# Side-chain changes in a minibinder designed against ribosomal protein uL18

## Sequences and site

The target is the large ribosomal subunit protein uL18 from Candidatus Woesearchaeota archaeon, or possibly one domain of it: MKKTRLSYSRKIKGKTNYKKRLELLKSRKNRLVIRRTNKYIIIQIVSYESDGDKILASVNSKELKKLGWKNSCKNISASYLTGLLLGKKAEDKKLKEAILDLGLQTHIKGSSLYSALKGVVDSGFKVPVSKKVFPPTDRIEGKHISEKISKEFEGLKNKILK

The starting design is a helical minibinder of 83 residues: DDEVLDLLDEIKGADEEEAIELFDKALKILYKMADKVDADDEFNDAYDVYEDFYDDEDDDDLRKKAIRLMRRLYILLKRKLAQ

A model of the two together, with the target as the first chain:
């Protein structure tokens, strides 16, 4: 019996992709989008709309500089703090949950990406995700580089959560 | 003492797990140097490339780029510390 030759088919995959997108539209669940640029992490909550997606909340890690962050704005520590900040903005906008949307080009080994996700989850914003994907806490806190970074991290974390 | 240069040379032949440990050691030294001369941006540029290697540790091009940037950073920091 030849059942494995159908692992890839344009017509079947097209129908499957269309069905999944239709289910997402019916569920009306927001998406959590995490992007990396050359210098920054950008985290957005996006609403599904029939005529185009709408951005409900957005944080750029560049905002951490205004709070006193002096380290890289795309490293693992800044990614976590940006996730926390997004969660706090979501709370102010009464947004409570979303589905993670990593896009087609994202590999799972992105520690900064998952650090940002951990920050969002730790803020109380609900995203279905396995806790096993999160990076080691010591690296998120910057302890692998310096206790000074770790103290700056804790200071910003407290400032954001206050 | 050129401990940073010695670490960077050792990284060239290290397996991925050892390379990460050696990079972390080099970065601890480079961070202390950069902090003394207010060279945060230069440190961050090198560190960001290292994190890309950390996420894809079998990529020799990223390893070589991280080594090159940290070497350039070390030379810059030594020069600034001598002023």

The binder presents helices 2 and 3 to the target. Helix 2 lies against target Ile145 and Ile149, with salt bridges to the nearby Arg139 and Lys148. Helix 3 crosses a more polar surface, formed by target Arg36 and the segments Asn71 to Ile76 and Lys109 to Ser111.

All structures and effects on binding described here come from computation, not experiment. Each mutant is made from, and compared with, the best design so far, called the parent.

## Helix 3 and the surroundings of target Arg139

The first mutant changes Asp24 to Tyr and Glu51 to Leu. In the parent, Asp24 forms a salt bridge with target Arg139, while Glu51 rests against target Asn75 and Ile76 and hydrogen bonds to the Ile76 backbone. The mutant is expected to be a much weaker binder, and it cannot be placed reliably on the target. Neither new side chain can replace a carboxylate, so either loss could be responsible.

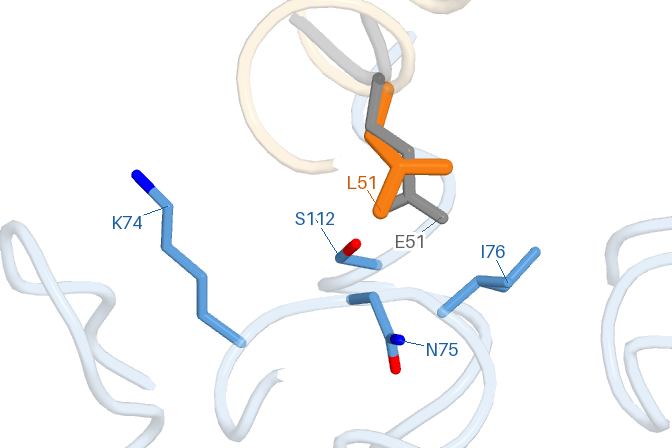
Glu51 to Leu, overlaid on the parent's pose, with the old side chain gray, the new one orange and target Lys74, Asn75, Ile76 and Ser112 blue. Throughout, dashed lines are the polar contacts of just the one model drawn; the text goes by what most predictions agree on, which may be fewer bonds.

The second mutant combines Asp24 to Arg, Tyr47 to Phe, Glu51 to Lys and Tyr54 to Phe. Tyr47 hydrogen bonds to target His144, and Tyr54 to target Arg139. These changes are predicted to destabilize the complex severely, leaving no dependable binding mode. Reversing two charges opposite a basic surface is a likely cause, although the missing hydroxyls cannot be assessed separately.

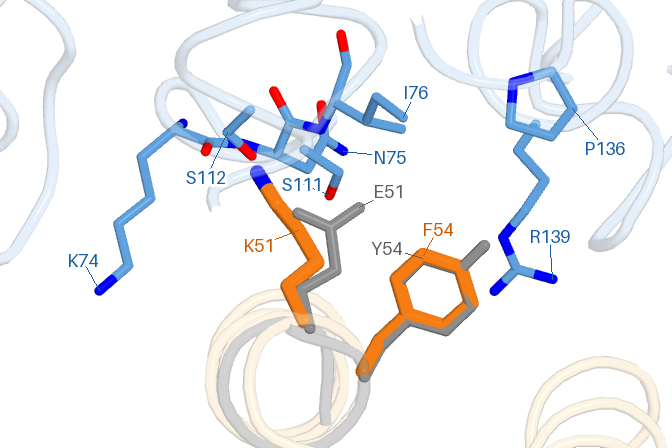
Tyr54 to Phe and Glu51 to Lys, overlaid on the parent's pose near target Asn75, Ile76 and Arg139.

Next come Asn44 to Tyr, Tyr50 to Glu, Glu51 to Asn and Tyr54 to Trp, all on helix 3. Asn44 bonds to the backbone of target Ser72, and both tyrosines bond to target Arg139. A far weaker binder is expected, and its position is uncertain. Asn51 may be too short to reach the target backbone, and the larger rings may fit poorly.

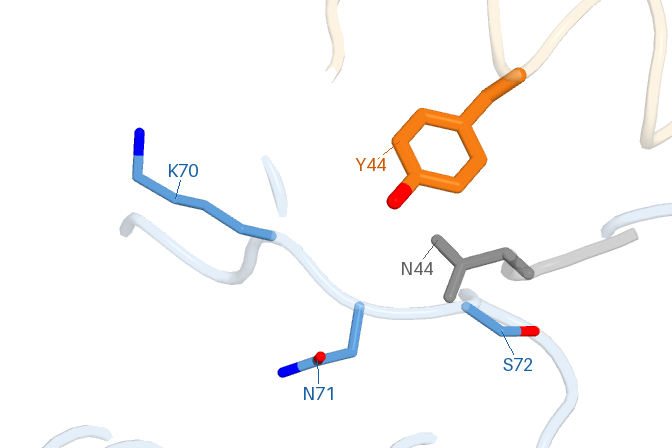
Asn44 to Tyr, superimposed on the parent's pose beside target Lys70, Asn71 and Ser72.

The fourth mutant changes Asp1 to Gly, at the binder's amino terminus, and Met70 to Phe, in helix 4. Neither original residue has a lasting contact with the target. The pair is predicted to stabilize the complex, and this mutant becomes the parent. The new residues also stay out of the interface, but binder Phe43 now meets target Ile145, while Tyr50 and Tyr54 lose their hydrogen bonds to target Arg139. The contacts do not readily explain the gain, which may reflect altered packing within the binder.

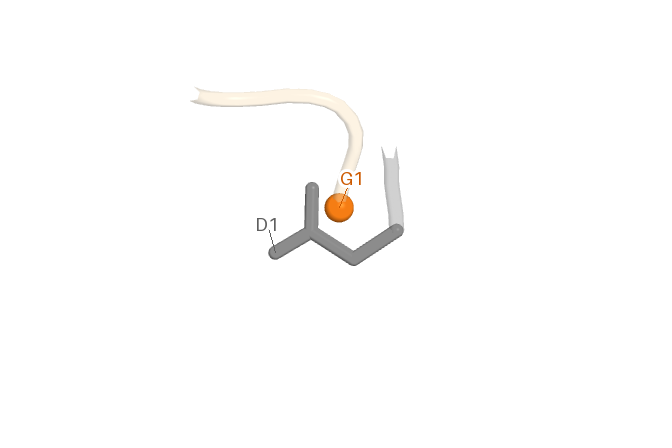
Asp1 to Gly, with no target residue close enough to be drawn.

## The polar face of helix 3

The fifth mutant carries Glu51 to Gln and Asp52 to Trp. In the new parent, Glu51 bonds to target Ser112 as well as the Ile76 backbone, and Asp52 pairs with target Arg36. The changes are predicted to destabilize the complex greatly, and no reliable arrangement emerges. Gln nearly preserves the shape of Glu, which suggests that charge matters, though the bulky Trp could equally be responsible.

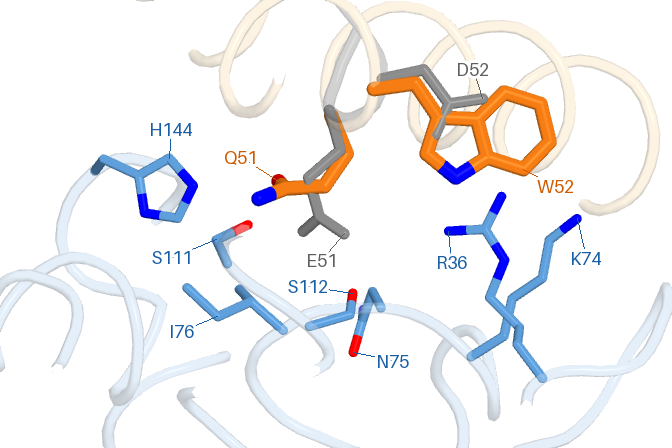
Glu51 to Gln and Asp52 to Trp, overlaid on the parent's pose with target Arg36, Ile76 and Ser112.

Tyr47 to Thr is then paired with Asp55 to Tyr. Tyr47 touches target Asn75, His144 and Ile145, while Asp55 sits against target Gly110 and bonds to both the backbone and side chain of Ser111. This mutant is expected to be a much weaker binder, with no well-defined position on the target. A small carboxylate suits exposed backbone amides and serine hydroxyls, and a tyrosine ring probably cannot reproduce that geometry.

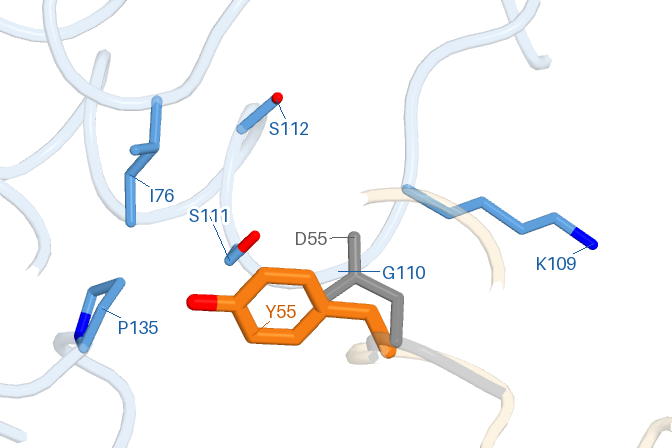
Asp55 to Tyr, superimposed on the parent's pose near target Lys109, Gly110, Ser111 and Ser112.

The seventh mutant changes Tyr50 to Pro and Glu51 to Lys. Tyr50 only grazes target Arg139, whereas its neighbor holds target Ile76 and Ser112. The predicted result is a strongly destabilized complex whose geometry is unresolved. Proline may distort helix 3, and lysine puts a hydrogen bond donor where an acceptor seems to be needed.

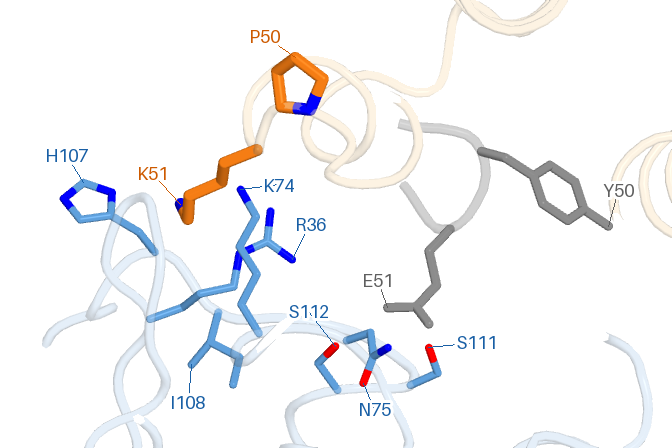
Glu51 to Lys and Tyr50 to Pro, overlaid on the parent's pose with target Arg36, Lys74, Asn75 and Ser112.

In the eighth mutant, Leu27 to Ile accompanies Asp48 to Tyr. Leu27, on helix 2, lies against target Ile145, and Asp48 bonds to target Ser72 while touching Lys74. A far weaker binder is expected. It docks differently, with Tyr48 bonded to the backbone of target Gly110 and resting on Pro136 and Arg139, and Ile27 just brushing target Ile108. The ring may not fit the original polar site, and its new contacts do not appear to compensate.

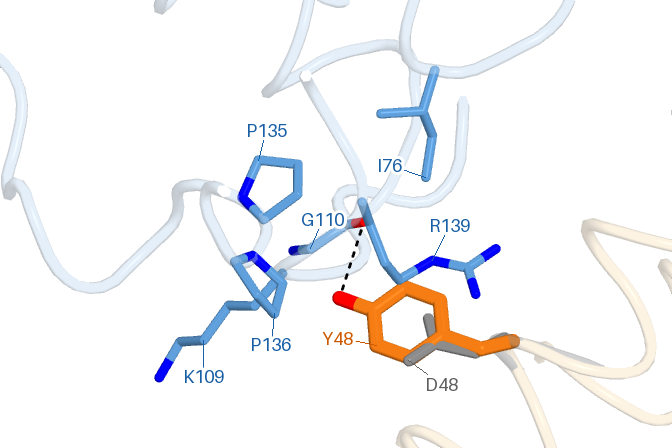
Asp48 to Tyr, with the parent laid onto the mutant's pose, near target Gly110, Pro136 and Arg139.

The ninth mutant changes Asn44 to Asp and Asp48 to Thr, at residues that together cover target Asn71, Ser72 and Lys74. These changes are predicted to destabilize the complex substantially. Asp44 bonds to target Ser72, but Thr48 hardly reaches target Arg36 and Lys74. Binder Asp45 gains a salt bridge to target Lys74 and Tyr50 regains its bond to target Arg139, while binder Asp35 and Phe43 lose packing contacts. An acid one turn away apparently does not substitute for Asp48.

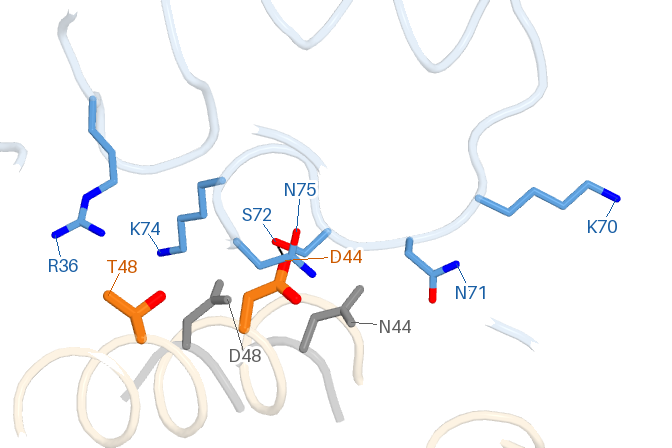
Asn44 to Asp and Asp48 to Thr beside target Arg36, Asn71, Ser72 and Lys74.

The tenth mutant makes the changes Tyr47 to Leu and Glu51 to Tyr. Both original residues lean on target Asn75, and they bond respectively to target His144 and to Ile76 and Ser112. The mutant is expected to be a much weaker binder and finds no trustworthy placement. A neutral ring is probably a poor match for the site that accepts the Glu51 carboxylate.

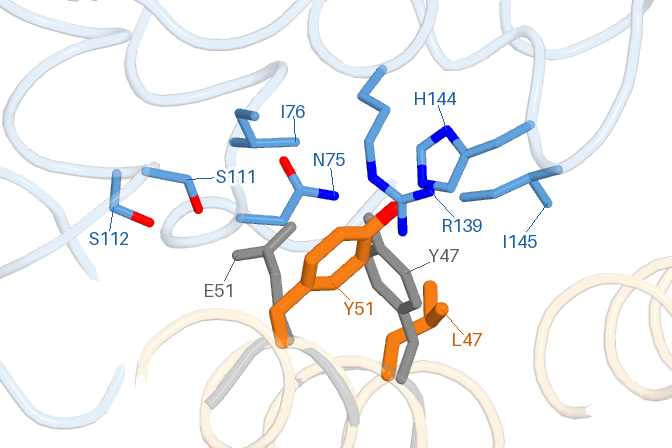
Glu51 to Tyr and Tyr47 to Leu, overlaid on the parent's pose with target Asn75, Ile76, His144 and Ile145.

## Helix 2 and the patch around target Ile145

The eleventh mutant combines Tyr31 to Trp, Tyr47 to Glu, Glu51 to Phe and Tyr54 to Glu. Tyr31 covers target Ile145, Ser146 and Ile149, Tyr47 and Glu51 flank target Asn75, and Tyr54 lies on target Arg139. Together the changes are predicted to destabilize the complex severely, and no clear binding mode remains. Nearby acids do not seem to make up for Glu51, although four simultaneous changes obscure the cause.

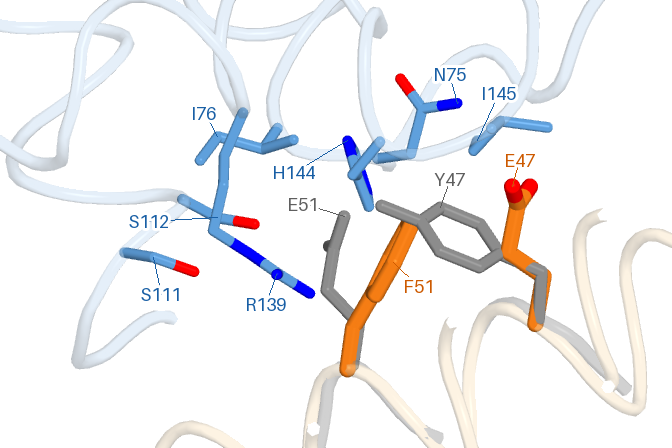
Glu51 to Phe and Tyr47 to Glu, superimposed on the parent's pose near target Asn75, Ile76, Arg139 and His144.

The twelfth mutant introduces Lys28 to Ile, Phe43 to Met, Tyr47 to Val and Asp55 to Gln. The first three original residues all touch target Ile145, and Asp55 bonds to target Ser111. A much weaker binder is expected, and its contacts cannot be assigned with confidence. Losing Asp55 is one plausible cause, and placing two β-branched residues in helices is another.

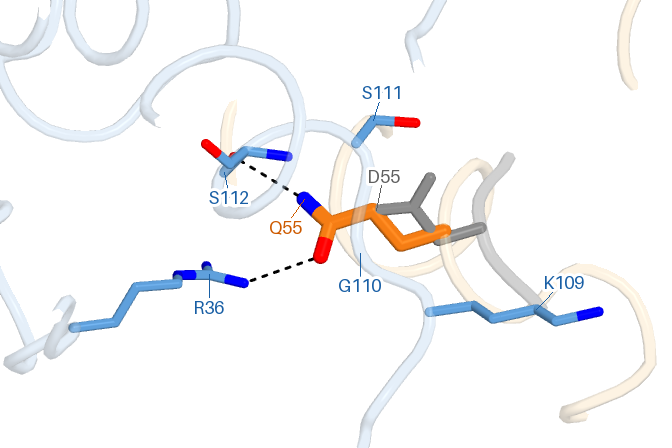
Asp55 to Gln with target Arg36, Lys109, Gly110, Ser111 and Ser112.

Asp24 to Asn and Asp35 to Asn follow, at the two helix 2 residues that form salt bridges with target Arg139 and Lys148. The pair is predicted to destabilize the complex greatly. Asn24 makes only glancing contact with target Arg139 and His144, as does Asn35 with target Lys148. Because size is almost unchanged, the result points to the charge of one or both acids.

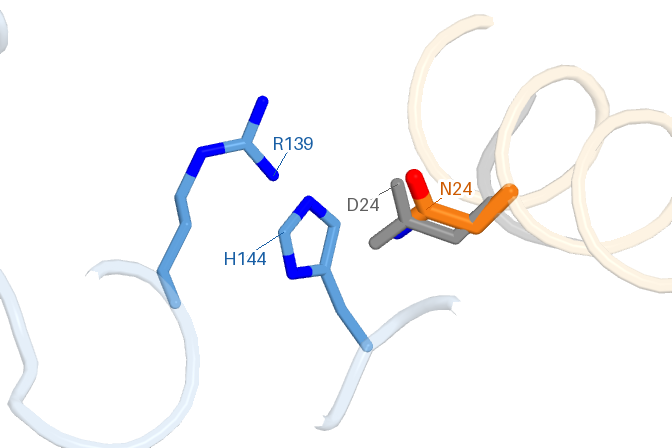
Asp24 to Asn beside target Arg139 and His144.

The fourteenth mutant carries Glu10 to Ala, Lys28 to Arg, Tyr47 to Gln and Arg72 to Asp. Binder Glu10 and Arg72, in helices 1 and 4, have no persistent target contact, whereas Lys28 and Tyr47 both meet target His144 and Ile145. This mutant is expected to be a stronger binder, and it becomes the parent.

Arg28 stays against target Ile145 and adds a hydrogen bond to the His144 backbone, while Gln47 only skims target Asn75 and Ile145. Binder Glu17 gains a bond to the backbone of target Met1, and Phe43 loosens from target Ile145. The reach and donor groups of arginine may explain the gain, but no change is isolated. The Tyr47 ring appears dispensable in this setting.

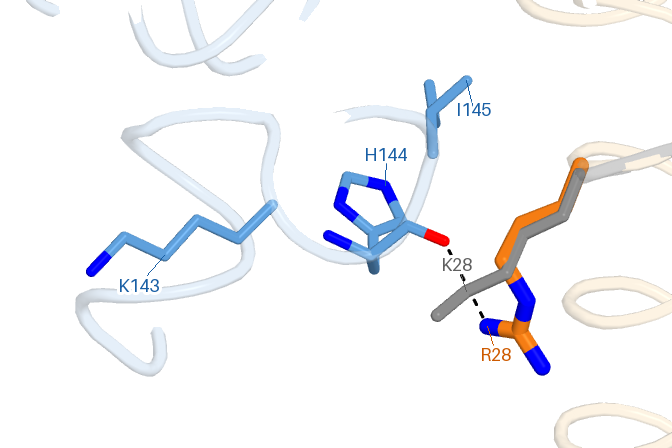
Lys28 to Arg beside target Lys143, His144 and Ile145.

The fifteenth mutant changes Ile11 to Ala in helix 1 and Lys64 to Arg in helix 4, where neither residue engages the target steadily. The predicted stability of the complex is about the same, and the parent is retained. The replacements make no regular target contact either. The bond from binder Glu17 to target Met1 disappears, which suggests that it contributes little.

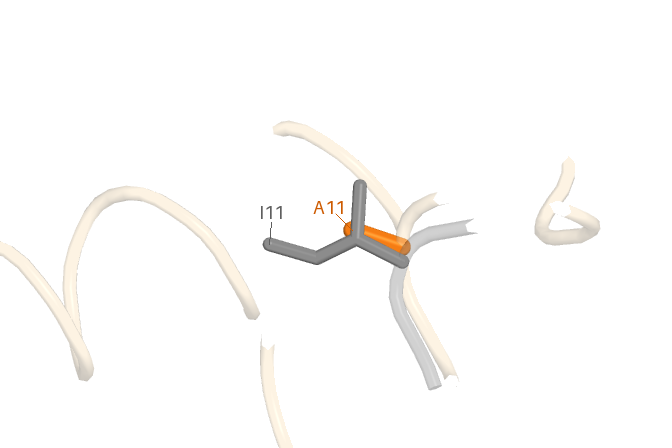
Ile11 to Ala, with no target residue near enough to be shown.

## Acidic residues along helices 2 and 3

The sixteenth mutant combines Asp35 to Asn, Phe43 to Tyr, Glu51 to Arg and Asp55 to Ser. Phe43 scarcely meets target Ile145, while the three acids hold target Lys148, Ile76 and Ser111, respectively. Asp55 also reaches target Ser7 and Lys109 in this parent. The changes are predicted to destabilize the complex severely, leaving the binder without a credible position. Removing three carboxylates and adding an arginine probably spoils the match to this basic surface.

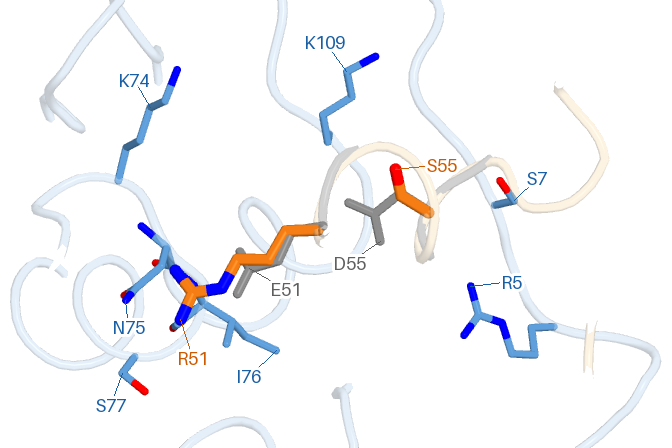
Asp55 to Ser and Glu51 to Arg, overlaid on the parent's pose with target Ser7, Asn75, Ile76 and Lys109.

In the seventeenth mutant the changes are Tyr31 to Phe, Asp35 to Thr, Glu51 to Arg and Asp56 to Gln. Tyr31 and Asp35 both contact target Lys148, Glu51 bonds to target Ile76, and the loop residue Asp56 lightly touches target Ser7 and Ser9. A far weaker binder is expected, again with uncertain docking. It shares Arg51 and the loss of Asp35 with the preceding mutant, so these are the likeliest causes.

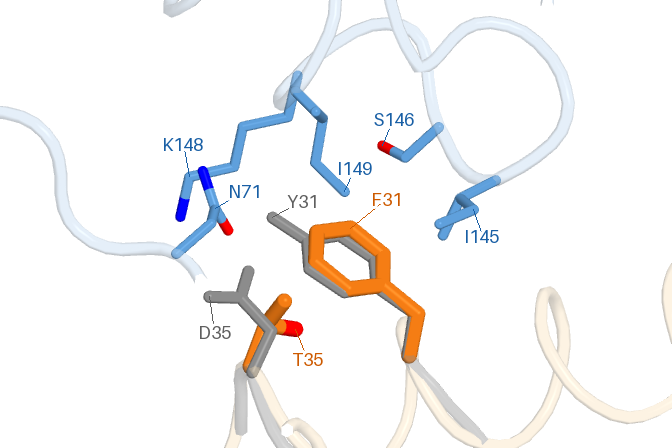
Tyr31 to Phe and Asp35 to Thr, superimposed on the parent's pose near target Ile145, Ser146, Lys148 and Ile149.

The eighteenth mutant changes Asn44 to Phe, Gln47 to Asn, Asp52 to Glu and Asp55 to Leu. Asn44 rests on target Ser72, Gln47 makes only marginal contacts, Asp52 pairs with target Arg36, and Asp55 bonds to target Ser111. This mutant is expected to be a weaker binder, though by a smaller margin than the earlier losses.

The binder shifts, bringing Phe44 against target Asn71 and Phe43 back onto target Ile145, which Asn47 only brushes. Glu52 has no steady partner, Leu55 touches target Ser111 without bonding, and Glu17 loses its bond to target Met1. The nonpolar contacts probably fail to repay the lost polar ones.

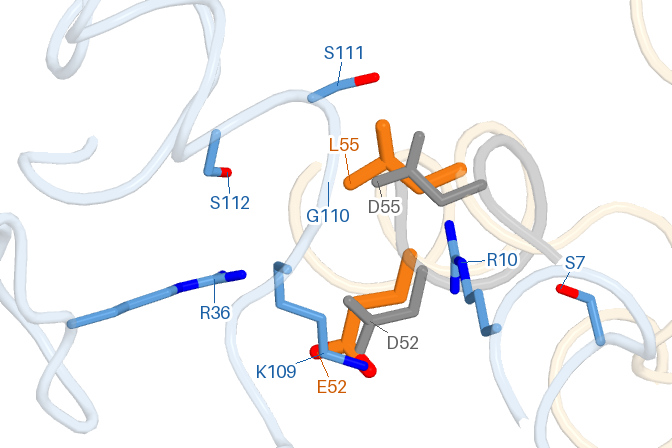
Asp55 to Leu and Asp52 to Glu with target Ser7, Arg36, Lys109 and Ser111.

## The interface as a whole

The best design overall is the fourteenth mutant, which is expected to be a stronger binder than the starting design. It carries Asp1 to Gly, Glu10 to Ala, Lys28 to Arg, Tyr47 to Gln, Met70 to Phe and Arg72 to Asp.

Its sequence is: GDEVLDLLDAIKGADEEEAIELFDKALRILYKMADKVDADDEFNDAQDVYEDFYDDEDDDDLRKKAIRLFRDLYILLKRKLAQ

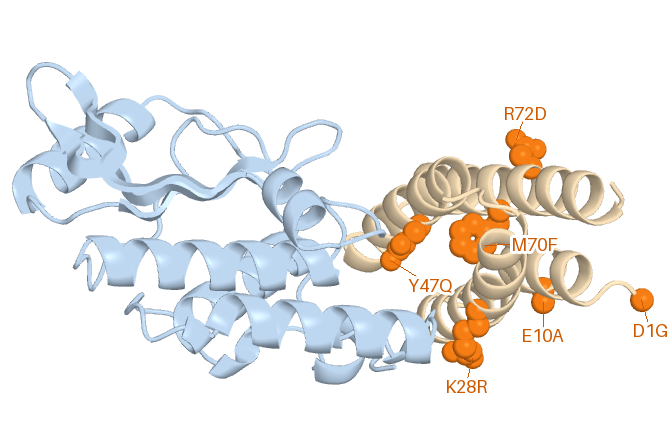
The whole final complex, with the target pale blue, the binder pale orange and side chains that differ from the start as orange spheres.

The predictions favor a binder with precisely placed acids beside a small hydrophobic patch. On helix 3, Asp48, Glu51 and Asp55 hydrogen bond to target Ser72, Ile76 and Ser111, and Asp52 pairs with target Arg36. On helix 2, Asp24 and Asp35 pair with target Arg139 and Lys148. Between them, Leu27 and Tyr31 supply nonpolar surface for target Ile145, and Arg28 provides a long donor for the backbone of target His144. Binder position 47 can accept Gln in place of a ring, and changes outside the interface appear in both improved mutants.

The predictions disfavor neutralizing or reversing the interface acids, or exchanging them for bulky hydrophobic residues. Every mutant alters several positions, so each individual requirement remains an inference. The most consistent is to keep Glu51, since every mutant lacking it is expected to be a much weaker binder.